The target is a PadR family transcriptional regulator from Hyphomicrobiales.

Target sequence: MEDRGFGRHGHRRHGPFSRERRGGRPFDYGELRLLALAMIAEQPRHGYELMKAIEERMGGSYSPSPGVIYPTLAWLEDMGYAAVETEDAGRKRYRITAEGEAFLTANRAAVDDLLSRLGQAENGRRDGIPAPVLRAMQNLKLALRLRLRRGALDKTSAEAIAAALDSAAQTVERS

Starting binder sequence: GDDDDDDDEKIIILAIMLLIIDDIMIEIMRSDDDEGKEERIEELFALYERLYDKLMRLIRRREQ

Here is the predicted structure of the unmutated complex.
Amino acid sequence: MEDRGFGRHGHRRHGPFSRERRGGRPFDYGELRLLALAMIAEQPRHGYELMKAIEERMGGSYSPSPGVIYPTLAWLEDMGYAAVETEDAGRKRYRITAEGEAFLTANRAAVDDLLSRLGQAENGRRDGIPAPVLRAMQNLKLALRLRLRRGALDKTSAEAIAAALDSAAQTVERS
Amino acid sequence: GDDDDDDDEKIIILAIMLLIIDDIMIEIMRSDDDEGKEERIEELFALYERLYDKLMRLIRRREQ
């Protein structure tokens, strides 16, 4: 019996588990760098913790190997986007830098698109919250963290953000 | 020089070790065995990191 669903949005597995064949991972290198940096922006992480964070965002369908994780972290460090925060028992914990925050902000559309695709992958593991809603909440959390790191919100900006959140709450209530 | 040849050999050996560790990791990640799996994965990540750092130090030394 041939798998008729192969090749659709069900690309949980790229071919016969050949994530590293010809760059057969679900992301290109640029997307992976953005994802890794966004995850570090949420909180500082060791390489193993970064792998777990990505795995969770993919709903378990993709677990990057250390051969993917550590060259990615090395690139982020070389560019100055991430820095070693602490070192414990030979394990480095990476944090985002001001330059890394600027890079995420400059690439906001790509980050938003990436997080949208991840929210769809995560759907089967959450407490009944639909994937689109979960993705949107996670994207909002990241956006707020990045914005507040640039400085305090002035009154006009805070009021605009609050109004948008109030509108979203009304939508939920009417659903 | 002589030290460069020795470093080249170490670089090749480390690269091979890293490839083998990565292959082992991929197999463990895909297995259904749950006993001690997460601990082994975490340990192999740490080992990979240490060897990767050593490899990068040798490569950077050659570039000087």

All structures and outcomes here are computed, and none comes from a binding experiment.

Problem: The starting binder is the first template, the design a mutant is compared with. Its E49 rests against target Y70. What does E49W do?

Solution: The mutation is predicted to be strongly deleterious. No reliable binding pose emerges, perhaps because tryptophan is too bulky or the carboxylate is needed.

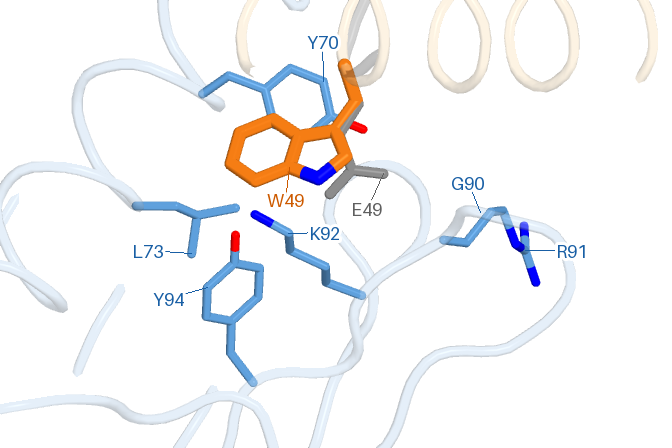
E49W overlaid near target Y70 and K92, with the old side chain gray, the new one orange and target residues blue. Throughout, dashed lines are the polar contacts of just the one model drawn; the discussion ignores those that don't recur across predictions.

Problem: Binder I26 touches target S65, and binder M29 touches target M51 and S63. Binder E38 hydrogen-bonds to target Y48 and pairs with target K52. How do I26M, M29G and E38W fare together?

Solution: Predicted affinity is much lower. The complex becomes uncertain, possibly through lost polar bonds or a helix loosened by glycine, but no single mutation can be blamed.

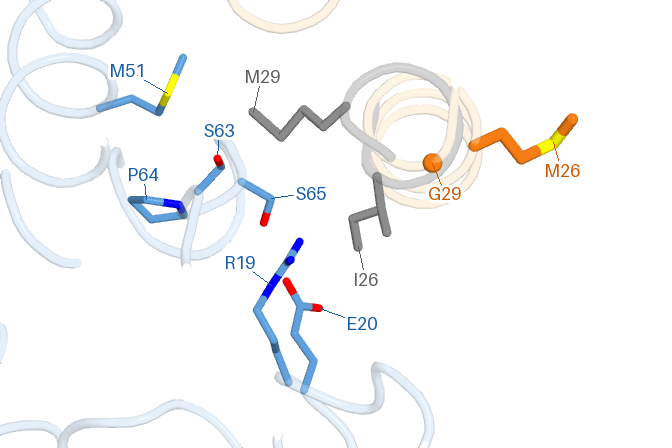
M29G and I26M overlaid near target M51, S63 and S65.

Problem: E49S puts a small polar residue where the binder meets target Y70. What follows?

Solution: This mutant is far inferior by the score and cannot be placed with confidence. Since large and small replacements both suffer, glutamate's reach or charge probably matters.

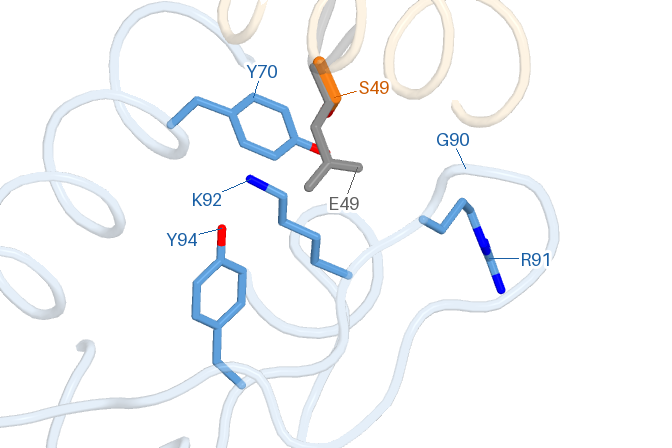
E49S overlaid near target Y70 and K92.

Problem: Binder Y52 lies against target Y70 and P71. What is the effect of Y52I?

Solution: It is predicted to diminish binding sharply, leaving no dependable pose. Isoleucine lacks the flat aromatic face that likely suits those two rings.

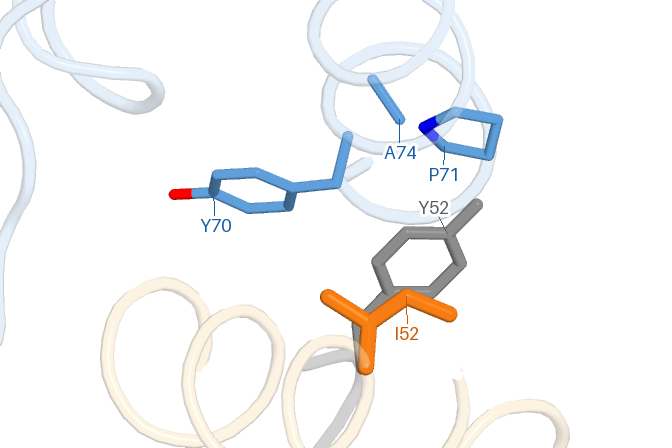
Y52I overlaid near target Y70, P71 and A74.

Problem: Binder E42 touches target Y48 and forms a salt bridge with target R91. How does E42M compare?

Solution: Predicted affinity is lower. Methionine touches both residues, but the salt bridge is gone, a likely cause. The pose also shifts: binder F45 loses its contact with target S65 and its backbone hydrogen bond to target Y70, which now bonds to binder D53.

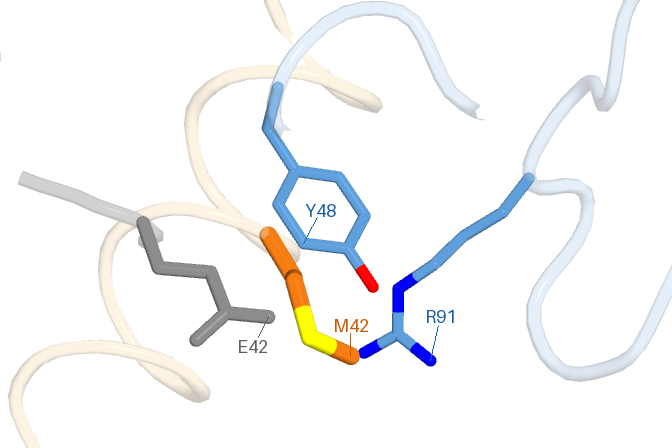
E42M beside target Y48 and R91.

Problem: What if E42L replaces that same glutamate, next to target Y48 and R91?

Solution: The mutant is far inferior by the score, with no trustworthy pose. Leucine also lacks the charge, and its branched shape may fit less readily than methionine.

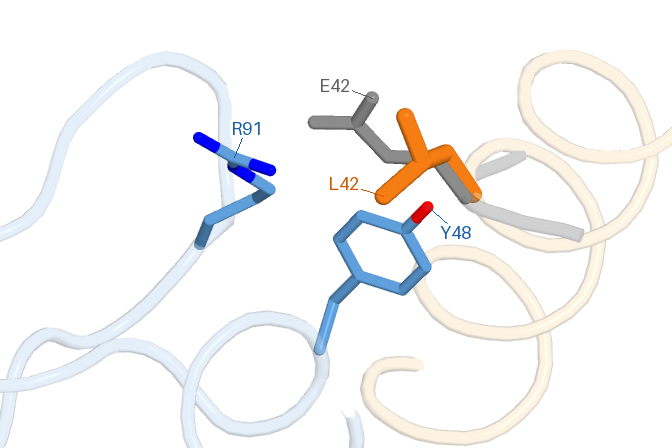
E42L overlaid near target Y48 and R91.

Problem: The binder's own Y48 sits against target P66, G67 and Y70. What happens with Y48L?

Solution: A large drop in affinity is predicted, and the binding mode is unresolved. This patch may need tyrosine's ring, its hydroxyl or both.

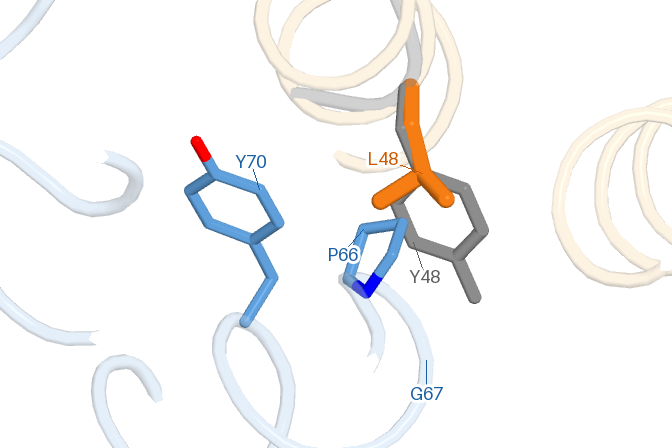
Binder Y48L overlaid near target P66, G67 and Y70.

Problem: Binder M29, in the first helix, contacts target M51 and S63. How does M29W fare?

Solution: It is predicted to be highly deleterious. No convincing complex forms, perhaps because the rigid indole cannot fit where flexible methionine does.

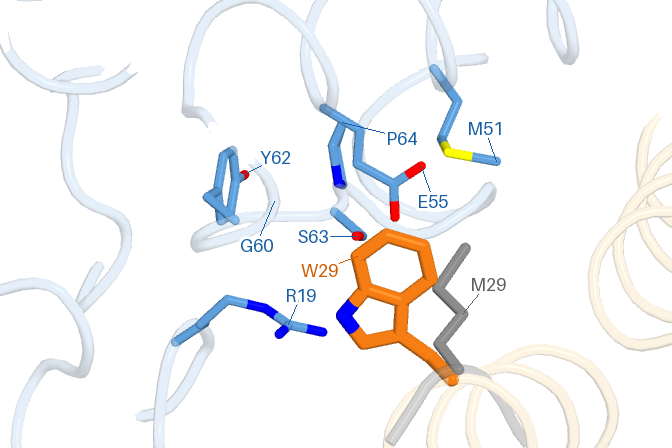
M29W overlaid near target M51, E55 and S63.

Problem: Binder A46, in the second helix, touches target R91. What does A46D do?

Solution: It is predicted to be beneficial, and the mutant becomes the template. Aspartate keeps the contact and adds a salt bridge to target R91, which plausibly explains the gain.

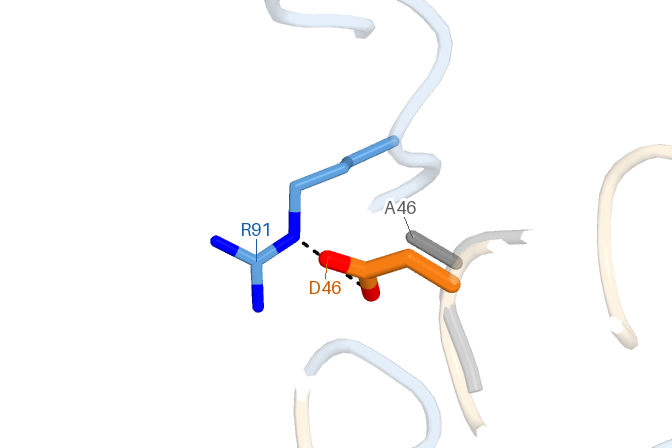
A46D beside target R91.

Problem: Binder F45 nestles among target residues including Y48, M51, P66, I69 and Y70. Binder Y48 covers target P66, G67 and Y70, while binder E63 has no lasting partner. What comes of F45Y, Y48D and E63R?

Solution: Together they are predicted to diminish binding greatly, and the pose is uncertain. Burying a hydroxyl at 45 or losing the ring at 48 could be responsible, but the effects cannot be separated.

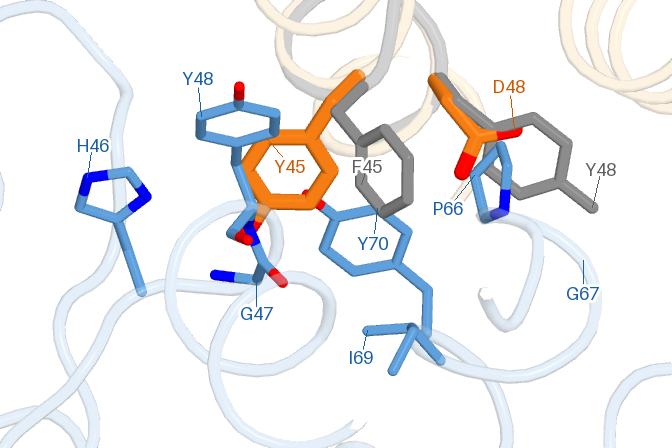
Binder F45Y and Y48D overlaid near target P66, I69 and Y70.

Problem: Binder D22 hydrogen-bonds to target S65 and the backbone of target G67. Binder E38 engages target Y48 and K52, and binder D53 pairs with target K92. How do D22M, E38L and D53F compare with the template?

Solution: Predicted affinity is far lower, with no reliable placement. These hydrophobic side chains cannot make the acids' polar bonds, a probable cause, though each one's share is unknown.

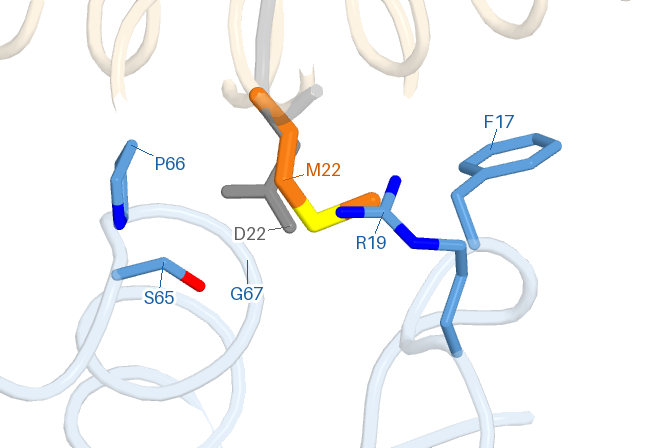
D22M overlaid near target S65, P66 and G67.

Problem: In the current template, binder M29 touches target M51, S63 and S65. What is the effect of M29K?

Solution: It is predicted to boost binding and joins A46D in the template. Lysine forms a salt bridge with target E55 and a hydrogen bond to target S63, which apparently outweigh the like charge of nearby target K52. Elsewhere, binder E49 gains a hydrogen bond to the backbone of target K92, and binder M25 replaces I26 against target S65.

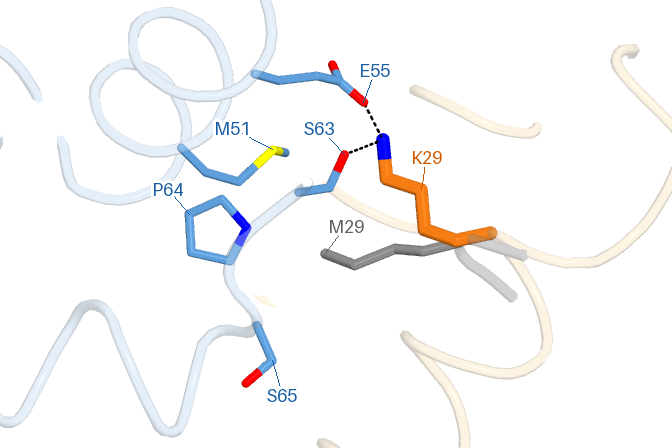
M29K beside target M51, E55 and S63.

Problem: Y48F removes the hydroxyl from the binder tyrosine facing target P66, G67 and Y70. What follows?

Solution: By the score, this mutant is far inferior. Phenylalanine touches the same residues, but the pose shifts. Binder D22 loses both hydrogen bonds, and binder I24 replaces M25 against target P66. The hydroxyl may help hold the arrangement, although the contacts at 48 do not show how.

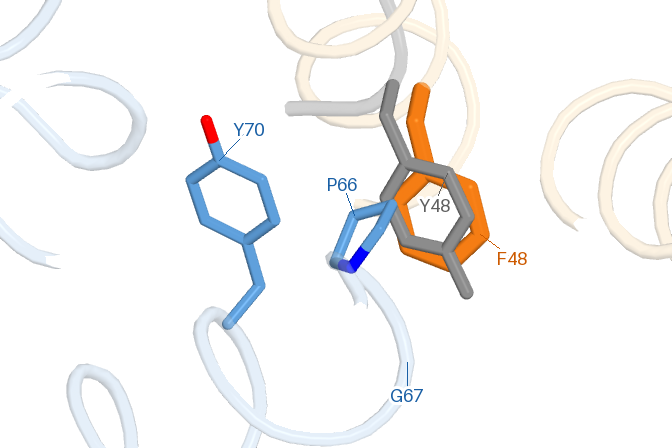
Binder Y48F near target P66, G67 and Y70, with the old binder overlaid on the new pose.

Problem: Binder E38 bonds to target Y48 and K52, binder Y48 lies on target P66, G67 and Y70, and binder R60 grazes target D78. What do E38K, Y48V and R60G do?

Solution: The combination is predicted to be severely deleterious and yields no dependable pose. Repulsion from target K52 and loss of the tyrosine are both plausible causes, neither isolated here.

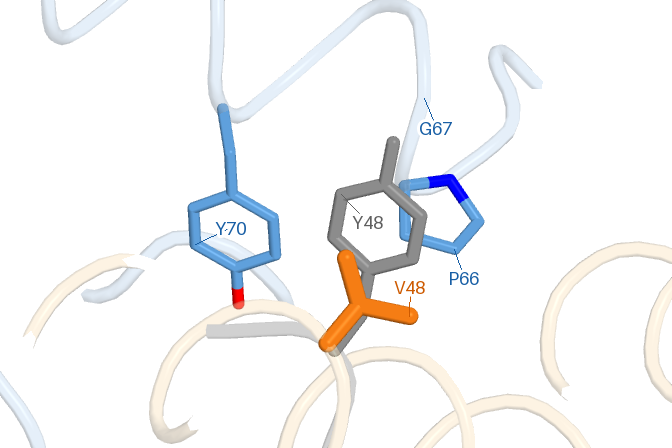
Binder Y48V overlaid near target P66, G67 and Y70.

Problem: Binder D34 lies in the loop between the helices, without a persistent target contact. How does D34S fare?

Solution: It is predicted to be neutral, and the template stays. Serine finds no steady partner either, which probably explains the indifference.

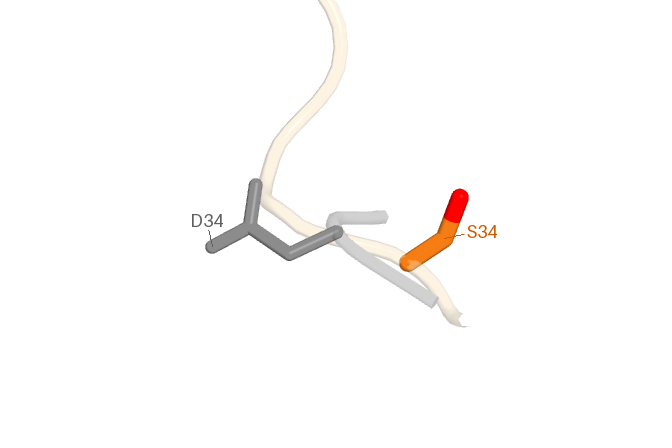
D34S in the binder, with no target residue close enough to draw.

Problem: Binder M25 touches target S65 and P66, while binder L19 and I26 make no consistent target contact. What results from L19I, M25V and I26D?

Solution: Predicted affinity is higher, and all three enter the template. Binder V25 keeps the contact with target P66, binder D26 brushes target S65, and binder I19 stays off the interface. Binder K29 gives up its salt bridge but gains hydrogen bonds to the backbone of target S63 and P64, while binder E38 loses its side-chain hydrogen bond to target Y48. The first helix may sit better against this target loop, but no one mutation can take the credit.

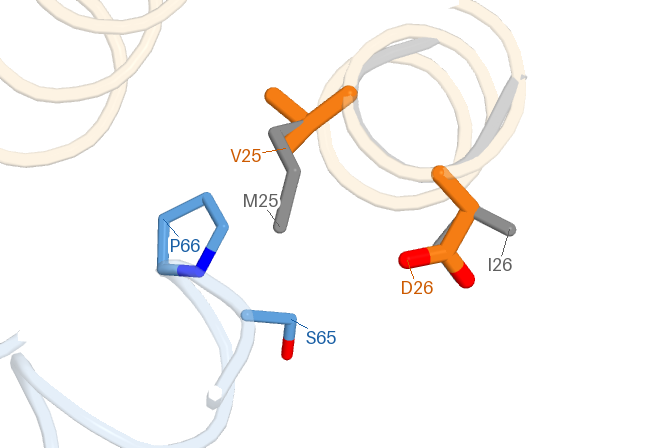
M25V and I26D near target S65 and P66, with the old binder overlaid on the new pose.

Problem: Binder D26 makes only glancing contact with target S65. What does D26Y do?

Solution: Predicted affinity is about the same, so the template keeps aspartate. Tyrosine makes no stable target contact, suggesting that this position contributes little directly.

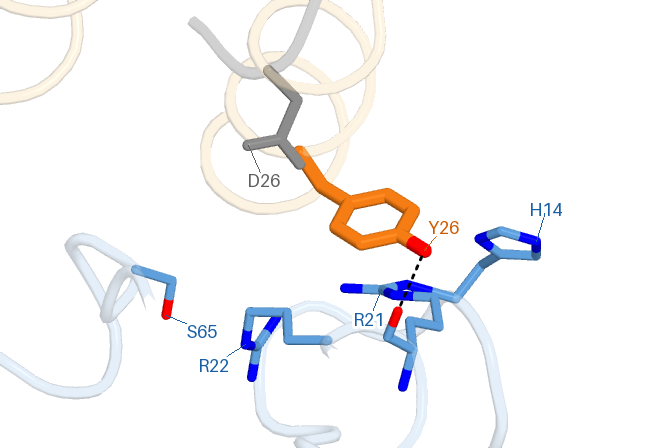
D26Y with target H14, R21, R22 and S65.

The best design carries L19I, M25V, I26D, M29K and A46D. It is far superior to the start by the score, and its interface is predicted with confidence.

Final binder sequence: GDDDDDDDEKIIILAIMLIIIDDIVDEIKRSDDDEGKEERIEELFDLYERLYDKLMRLIRRREQ

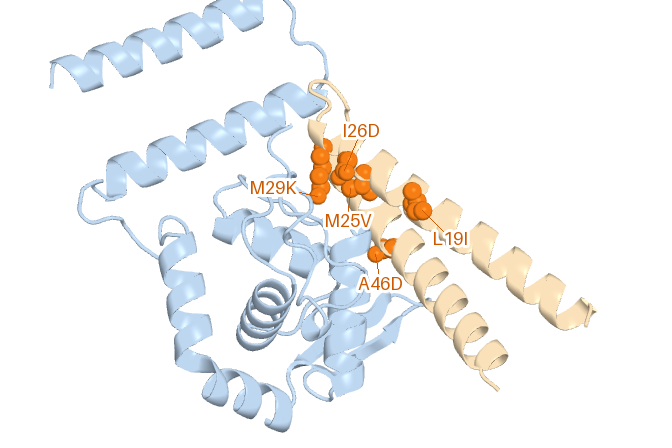
The final complex, with the target pale blue, the binder pale orange and side chains that differ from the start as orange spheres.

The predictions favor an aromatic core on the binder's second helix: F45, Y48 and Y52, gathered around target P66, Y70 and P71. Acidic residues flank it and meet the target's basic ones, with binder E38 at target K52, binder E42 and D46 at target R91, and binder E49 and D53 at target K92. On the first helix, they favor D22 bonding to target S65 and G67, a hydrophobic residue such as V25 against target P66, and a long, flexible K29 donating hydrogen bonds to target S63 and P64.

The predictions argue against replacing binder Y48, even with phenylalanine, and against isoleucine at 52, tryptophan at 29, or uncharged substitutes for E42 and E49. Binder positions 26 and 34 appear more tolerant.